A nanobody against an IrrE N-terminal-like domain-containing protein

The surface this nanobody covers is largely helical, with exposed leucine, isoleucine and methionine side chains, a serine, and several acidic residues. It belongs to an IrrE N-terminal-like domain-containing protein from Bacillaceae, and the sequence used may be just one domain of it. All structures and binding outcomes here are computed predictions, not measurements from an assay.

Target sequence: MQILIGRPDINRYMNALIDIVESMGGRVRLSTENRVSFKPDLTVTVPPVADQENLYALAHETGHLIDYIEGNLDYDMWISNRPYRINAEMKAWVNAYHLLKEMDAPLEEWEQHVQRKLFTYFQYEEVS

Starting nanobody: EVQLVESGGGLVQAGGSLRLSCVASGITDIALVMAWYRQPPGNERDWVATIFNGLTVYADSVKGRFTVSRDNAKNTLYLQMNSLEPEDTATYYCWDKGSSIWGQGTLVTVSS

Folding the sequences together gives this model.
Amino acid sequence: MQILIGRPDINRYMNALIDIVESMGGRVRLSTENRVSFKPDLTVTVPPVADQENLYALAHETGHLIDYIEGNLDYDMWISNRPYRINAEMKAWVNAYHLLKEMDAPLEEWEQHVQRKLFTYFQYEEVS
Amino acid sequence: EVQLVESGGGLVQAGGSLRLSCVASGITDIALVMAWYRQPPGNERDWVATIFNGLTVYADSVKGRFTVSRDNAKNTLYLQMNSLEPEDTATYYCWDKGSSIWGQGTLVTVSS
Repeated sequence: MQILIGRPDINRYMNALIDIVESMGGRVRLSTENRVSFKPDLTVTVPPVADQENLYALAHETGHLIDYIEGNLDYDMWISNRPYRINAEMKAWVNAYHLLKEMDAPLEEWEQHVQRKLFTYFQYEEVS
Repeated sequence: EVQLVESGGGLVQAGGSLRLSCVASGITDIALVMAWYRQPPGNERDWVATIFNGLTVYADSVKGRFTVSRDNAKNTLYLQMNSLEPEDTATYYCWDKGSSIWGQGTLVTVSS
């Protein structure tokens, strides 16, 4: 169990996600300089701050890990093909929702979180 | 002290089935997150499956053929292995995240 700064209730949920990542042979890197990410070496990066935004973002990147390790995520296509990336992000949100439900985590800011992430995608569509 | 004891391994023909058990013994601990790993002869230990409450995740090579389950009343983790292939030959280990303890392993040999 790792110590995270912030809300103790969120800290518990984020540590549960860390446990899931580690059970699959992955690792979680705590970083104050980097945003949440998933890499094919099975590293998930998260800030050491326990809040709902980071909880949801960690769940999302854990969702990418699950897709990757199950053989459902082609990393090269994910980084190079926009329609593929969009589909992969949606699948990660579905996985994240299931993880959060399974741990009975608070979902009151889930809609806002997903809306913000989708808005970023639609900005690119609007430019084209 | 926490101990994990795997059992149920053996020799089975390709296409067959086998159920492995992992009994956790100790003072109080069943970790919320448990996993199965396997080590083929002469190779590194590979992840097979993870269980977290009702959520299960499987390695691509075993998905659809293996099922992990847990009986909390018996402190036992199960791995149901169906449609076994020679490539599934390995020593199978259970792993408890809470204690970071491995079992001694149970050998599964799948003959062609």

Residues are numbered sequentially along each chain, not by an antibody scheme. At the start, the binder's CDR2 loop places Thr50 against target Ser23, and Phe52, Leu55 and Val57 against hydrophobic target residues. Binder Lys97, in CDR3, pairs with target Asp19 and Glu22, while CDR1 and the framework add further contacts. Each candidate is made from, and compared with, the parent sequence, meaning the best design so far.

1. The likely effect of leucine in place of Asn53, in the binder's CDR2, is that binding gets weaker. The asparagine hydrogen-bonds to the backbone of target Glu102, which a leucine side chain cannot do. That loss may be the cause, but the candidate has no reliable modelled pose to confirm it. Asn53 stays.

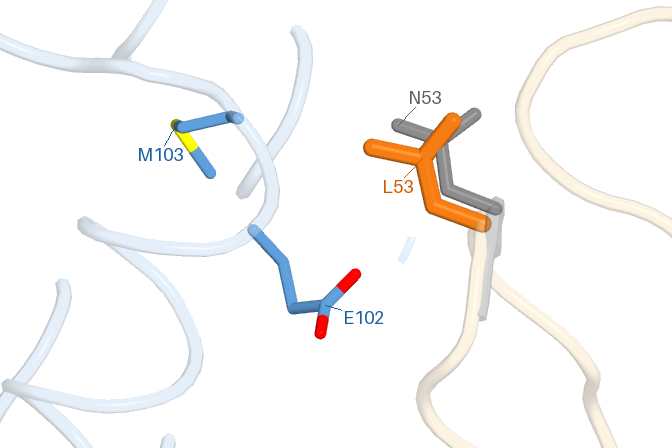
Leucine in place of binder Asn53, with the old side chain gray, the new one orange, and target Glu102 and Met103 blue. These views use one predicted model apiece and draw its polar contacts as dashes; the discussion ignores those that don't recur across predictions.

2. With aspartate in place of Gly54, the next CDR2 residue, the predicted verdict on binding is about steady. The binder backbone here still hydrogen-bonds to target Glu102, but the new carboxylate lies close to that residue's own negative charge. Repulsion may be mild, or may cancel some benefit of the side chain. The parent sequence is unchanged.

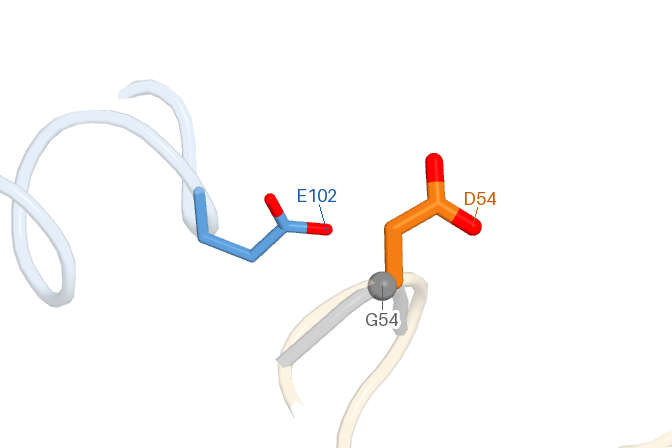
Aspartate in place of binder Gly54, beside target Glu102.

3. With glutamate in place of binder Thr50, predicted binding weakens sharply. The threonine rests against target Ser23 and hydrogen-bonds to both its side chain and its backbone. A longer, charged residue probably cannot fit this close contact, though the model cannot place the candidate with confidence. Thr50 is retained.

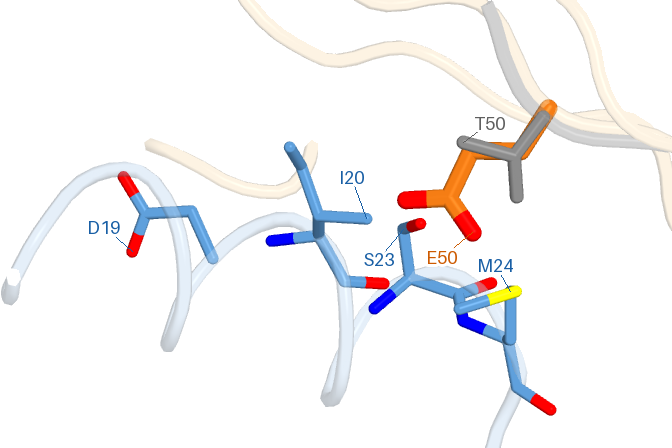
Glutamate in place of binder Thr50, laid onto the parent's pose near target Asp19, Ile20, Ser23 and Met24.

4. For asparagine in place of binder Gly54, the model expects binding to rise. The backbone hydrogen bond to target Glu102 remains and no new contact appears, so the contacts do not explain the gain. Asparagine resembles aspartate without the charge, which suggests that a side chain can help here if it does not repel the glutamate. This candidate becomes the parent sequence.

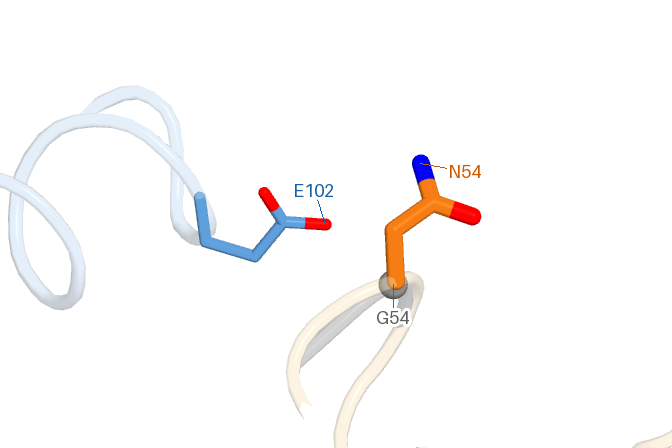
Asparagine in place of binder Gly54, beside target Glu102.

5. Our model suggests that methionine in place of binder Thr50 greatly hinders recognition of the target. No trustworthy pose emerges, but methionine is longer than threonine and lacks a hydroxyl to offer target Ser23. Since it is neutral, charge alone seems unlikely to explain this position's sensitivity. The substitution is dropped.

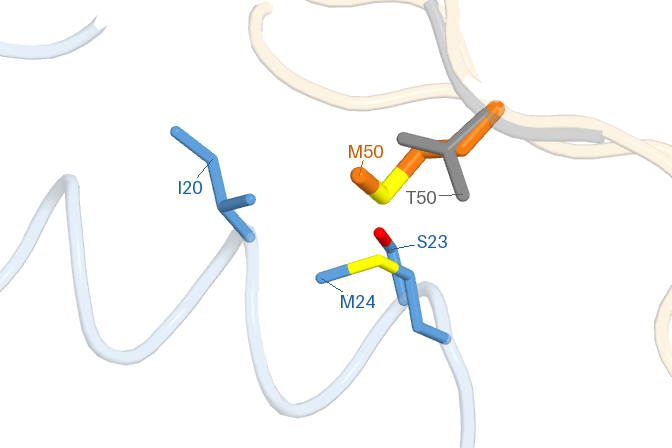
Methionine in place of binder Thr50, laid onto the parent's pose near target Ile20, Ser23 and Met24.

6. For the variant with threonine in place of Gly98, in the binder's CDR3, the computed strength of binding grows. Neither residue touches the target consistently, so the contacts offer no explanation. One possibility is that replacing flexible glycine steadies the loop beside binder Lys97. Thr98 is carried forward along with Asn54.

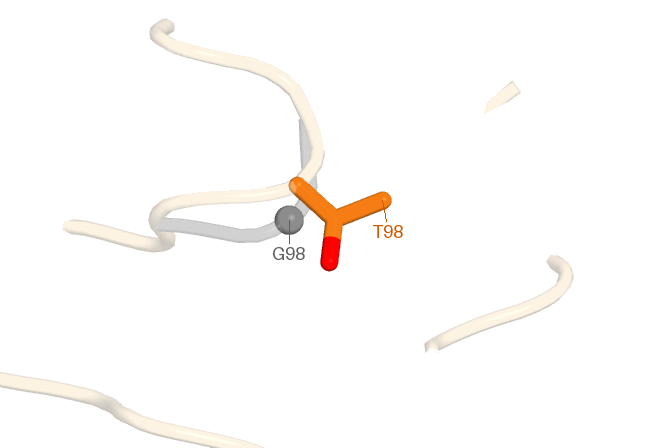
Threonine in place of binder Gly98, with no target residue near enough to draw.

7. The likely effect of tyrosine in place of Phe52, in the binder's CDR2, is that binding gets much weaker. Both rings lie against target Ile20, Glu102 and Met103, so the contacts leave the drop unexplained. The added hydroxyl may be awkward to accommodate in this particular version of the loop. The parent sequence keeps Phe52.

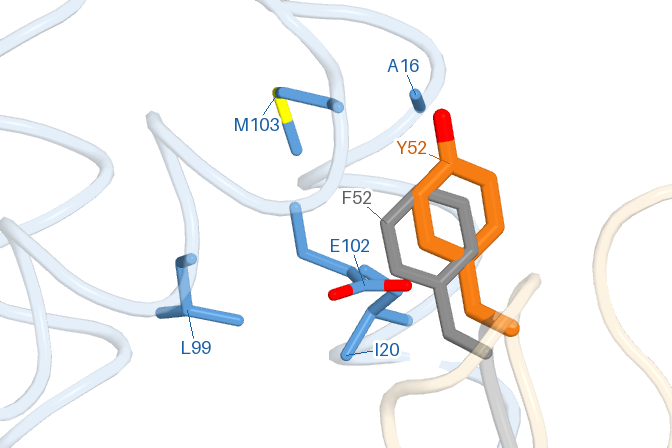
Tyrosine in place of binder Phe52, among target Ala16, Ile20, Leu99, Glu102 and Met103.

8. For leucine in place of Val57, also in CDR2, the predicted verdict is improved binding. Valine touches target Met24, Ile66, Ile69 and Glu70, whereas leucine keeps only Met24 and Ile66. Elsewhere, binder Trp95 gains contact with target Glu22, and binder Thr50 loses its hydrogen bond to the backbone of target Ser23. The longer side chain may fit its hydrophobic partners better, even though it meets fewer residues. Leu57 joins the parent sequence.

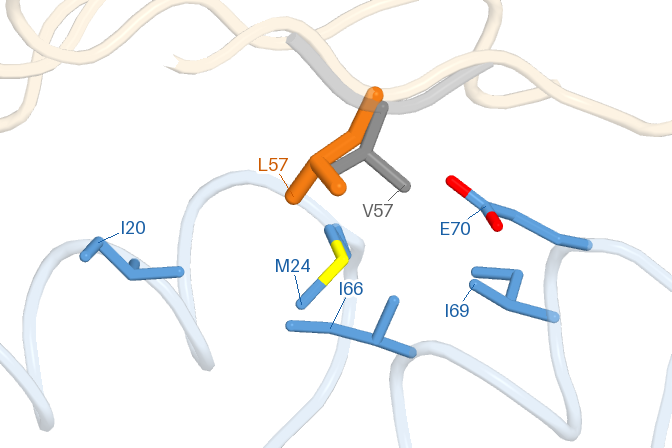
Leucine in place of binder Val57, near target Met24, Ile66, Ile69 and Glu70.

9. With arginine in place of Lys97, in the binder's CDR3, modelled binding holds about steady. In this parent the lysine forms a salt bridge with target Asp19. Arginine keeps it, bridges to target Glu22 as well and touches target Met1, but binder Leu55 loses contact with target Leu99. The gains and the loss may offset each other, and Lys97 stays.

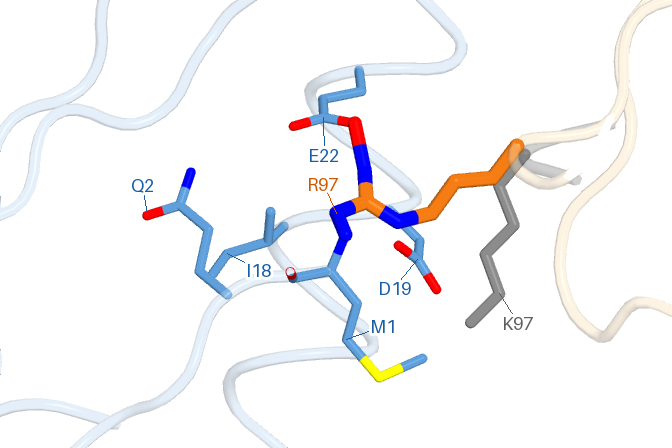
Arginine in place of binder Lys97, near target Met1, Asp19 and Glu22.

10. For asparagine in place of binder Thr50, the model expects binding to fall steeply. Asparagine still hydrogen-bonds to target Ser23 but no longer nestles against it. Taken with the glutamate and methionine results, this suggests that a hydrogen bond is not enough and that threonine's compact, branched shape matters too. The candidate is set aside.

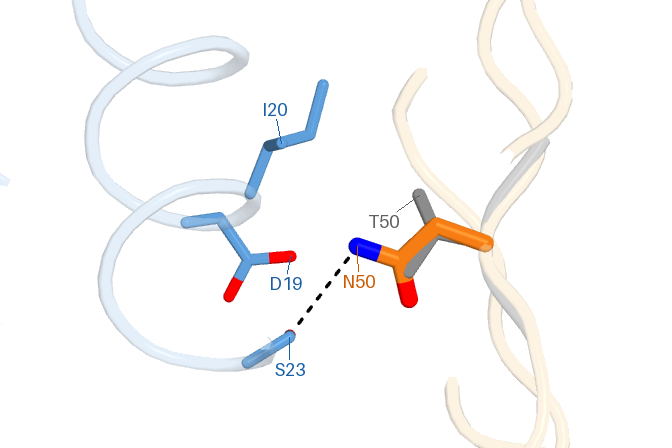
Asparagine in place of binder Thr50, with the parent laid onto the new pose near target Asp19, Ile20 and Ser23.

11. Our model suggests that isoleucine in place of Leu55, in the binder's CDR2, has little effect on recognition of the target. Both isomers lie against target Leu99 and Glu102, and binder Asn53 gains a hydrogen bond to that glutamate. The site appears to tolerate different branching when size and hydrophobicity are preserved. Leu55 remains.

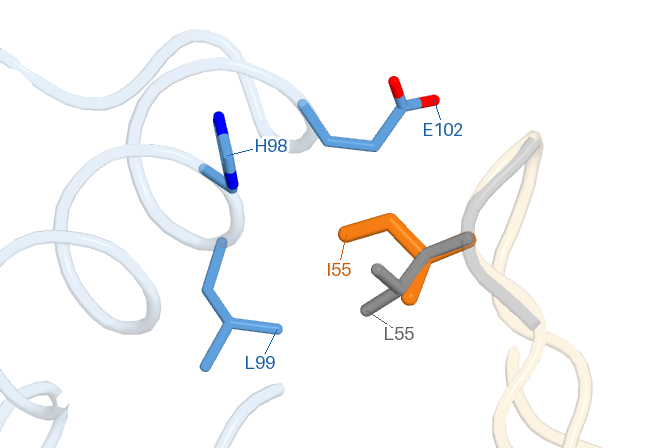
Isoleucine in place of binder Leu55, near target His98, Leu99 and Glu102.

12. For the variant with threonine in place of binder Leu57, the predicted strength of binding shrinks. Threonine gives up the packing against target Met24 and Ile66 and hydrogen-bonds to target Glu70 instead. Binder Asp60 loses its contact with that glutamate, while binder Ala35 and Leu55 pick up target Ser23 and His98, respectively. A surface hydrogen bond must compete with water, so it probably does not repay the lost hydrophobic contact. Leu57 is kept.

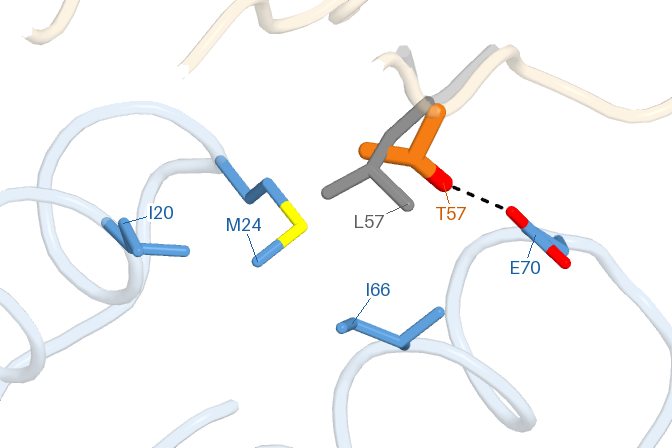
Threonine in place of binder Leu57, near target Ile20, Met24, Ile66 and Glu70.

13. The likely effect of tyrosine in place of Phe52 together with arginine in place of Asn54, both in the binder's CDR2, is that binding gets stronger. The ring keeps target Ile20 and Met103 and trades target Glu102 for Ala16. Arg54 makes a backbone-to-backbone hydrogen bond with target Glu102 and adds salt bridges to target Glu102 and Asp104. Tyrosine alone fares badly in candidate 7, so the charge pairing is a tempting explanation. However, the parent sequence has changed since then and arginine is not tested alone, so the credit belongs to the pair. Both are carried forward.

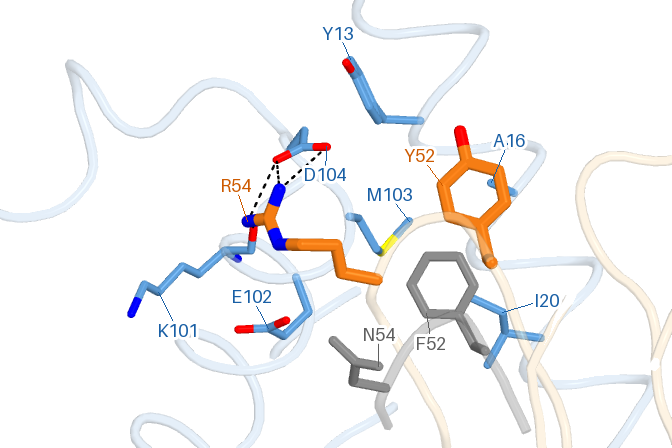
Tyrosine in place of binder Phe52 and arginine in place of binder Asn54, near target Ala16, Ile20, Glu102, Met103 and Asp104.

14. For arginine in place of binder Lys97, now in this newer parent sequence, the predicted verdict on binding is about steady. Lysine here already forms salt bridges with target Asp19 and Glu22. Arginine preserves them, though it no longer packs against the glutamate. Either positive side chain seems adequate, and the lysine stays.

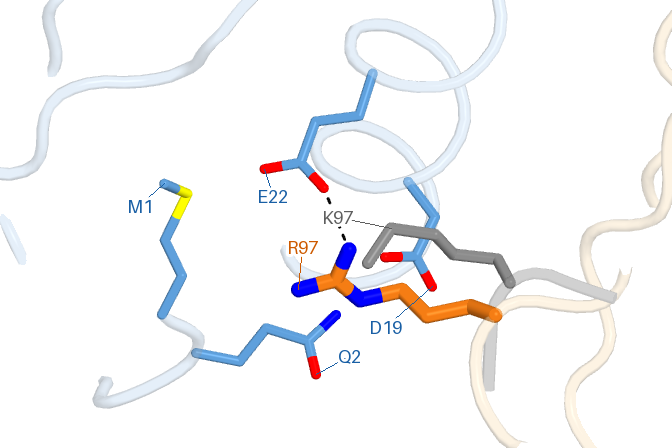
Arginine in place of binder Lys97, with target Met1, Gln2, Asp19 and Glu22.

15. With asparagine in place of binder Leu55, predicted binding weakens greatly. Leucine in this parent touches target Leu99, Glu102 and Met103, and its backbone bonds to that of Glu102. Asparagine still touches the glutamate and hydrogen-bonds to its backbone, but loses the hydrophobic partners. Since isoleucine is tolerated, nonpolar character is probably what this position needs. The substitution is discarded.

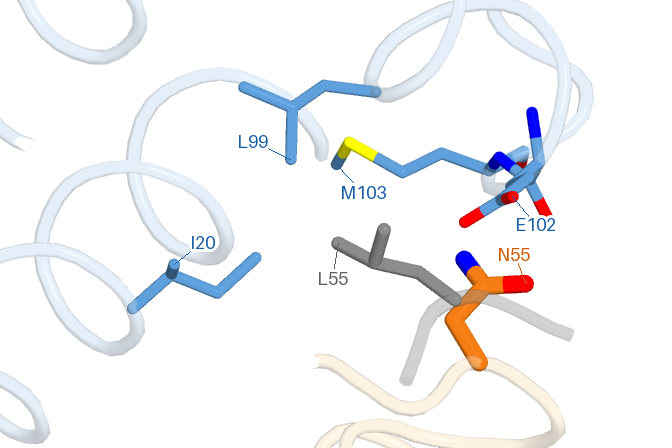
Asparagine in place of binder Leu55, near target Ile20, Leu99, Glu102 and Met103.

16. For isoleucine in place of Asp29 and glutamate in place of Ile30 in the binder's CDR1, combined with methionine in place of Trp95 and arginine in place of Lys97 in CDR3, the model expects binding to rise. Positions 29 and 30 make no lasting target contact before or after, and Met95 gives up the tryptophan's contact with target Ser23. Arg97 lies against target Glu22 and Ser23 and keeps the salt bridge to Glu22. It releases target Asp19, which now hydrogen-bonds to binder Thr98. These contacts do not clearly explain the gain, and no single substitution can claim it. All four are kept.

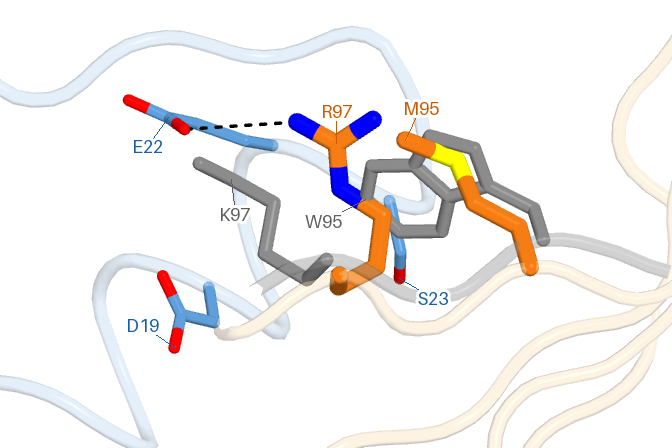
Arginine in place of binder Lys97 and methionine in place of binder Trp95, near target Asp19, Glu22 and Ser23.

Candidate 16 is the best design overall, predicted to bind far better than the start and modelled with a confident interface. It differs from the starting nanobody in carrying Ile29, Glu30, Tyr52, Arg54, Leu57, Met95, Arg97 and Thr98.

Final nanobody: EVQLVESGGGLVQAGGSLRLSCVASGITIEALVMAWYRQPPGNERDWVATIYNRLTLYADSVKGRFTVSRDNAKNTLYLQMNSLEPEDTATYYCMDRTSSIWGQGTLVTVSS

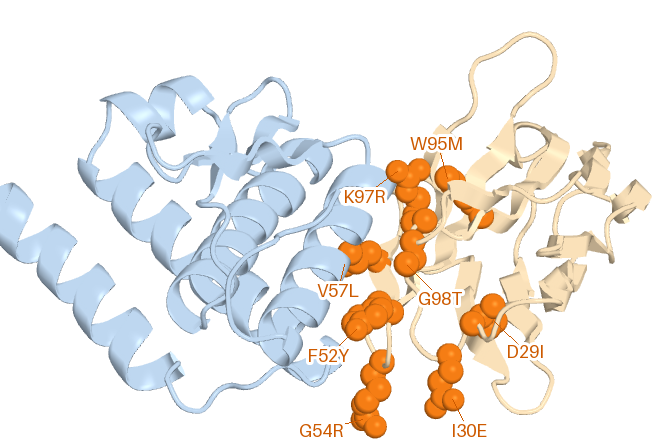
The whole final complex, with the target pale blue, the binder pale orange, and side chains that differ from the start as orange spheres.

The predictions favor a binder that fits closely around target Ser23 and covers the neighboring hydrophobic surface. Threonine is strongly preferred at binder position 50 over glutamate, methionine or asparagine, and framework Tyr37 and Trp47 flank the same serine. Binder position 55 favors leucine or isoleucine against target Leu99, and position 57 favors leucine against target Met24. An aromatic ring at binder position 52 covers target Met103, although tyrosine is favored only in designs that also carry Arg54 and Leu57.

Around this core, the predictions favor positive charge facing the target's acids: binder Arg54 at target Glu102, lysine or arginine at binder position 97 near target Glu22, and the unvaried framework Lys63 at target Glu70. Threonine is preferred to glycine at binder position 98, and in the final design it reaches target Asp19. An acid at binder position 54 brings no predicted gain. The changes to avoid are replacing Thr50 with a larger residue, trading the hydrogen-bonding Asn53 for leucine, and putting small polar side chains at binder positions 55 and 57.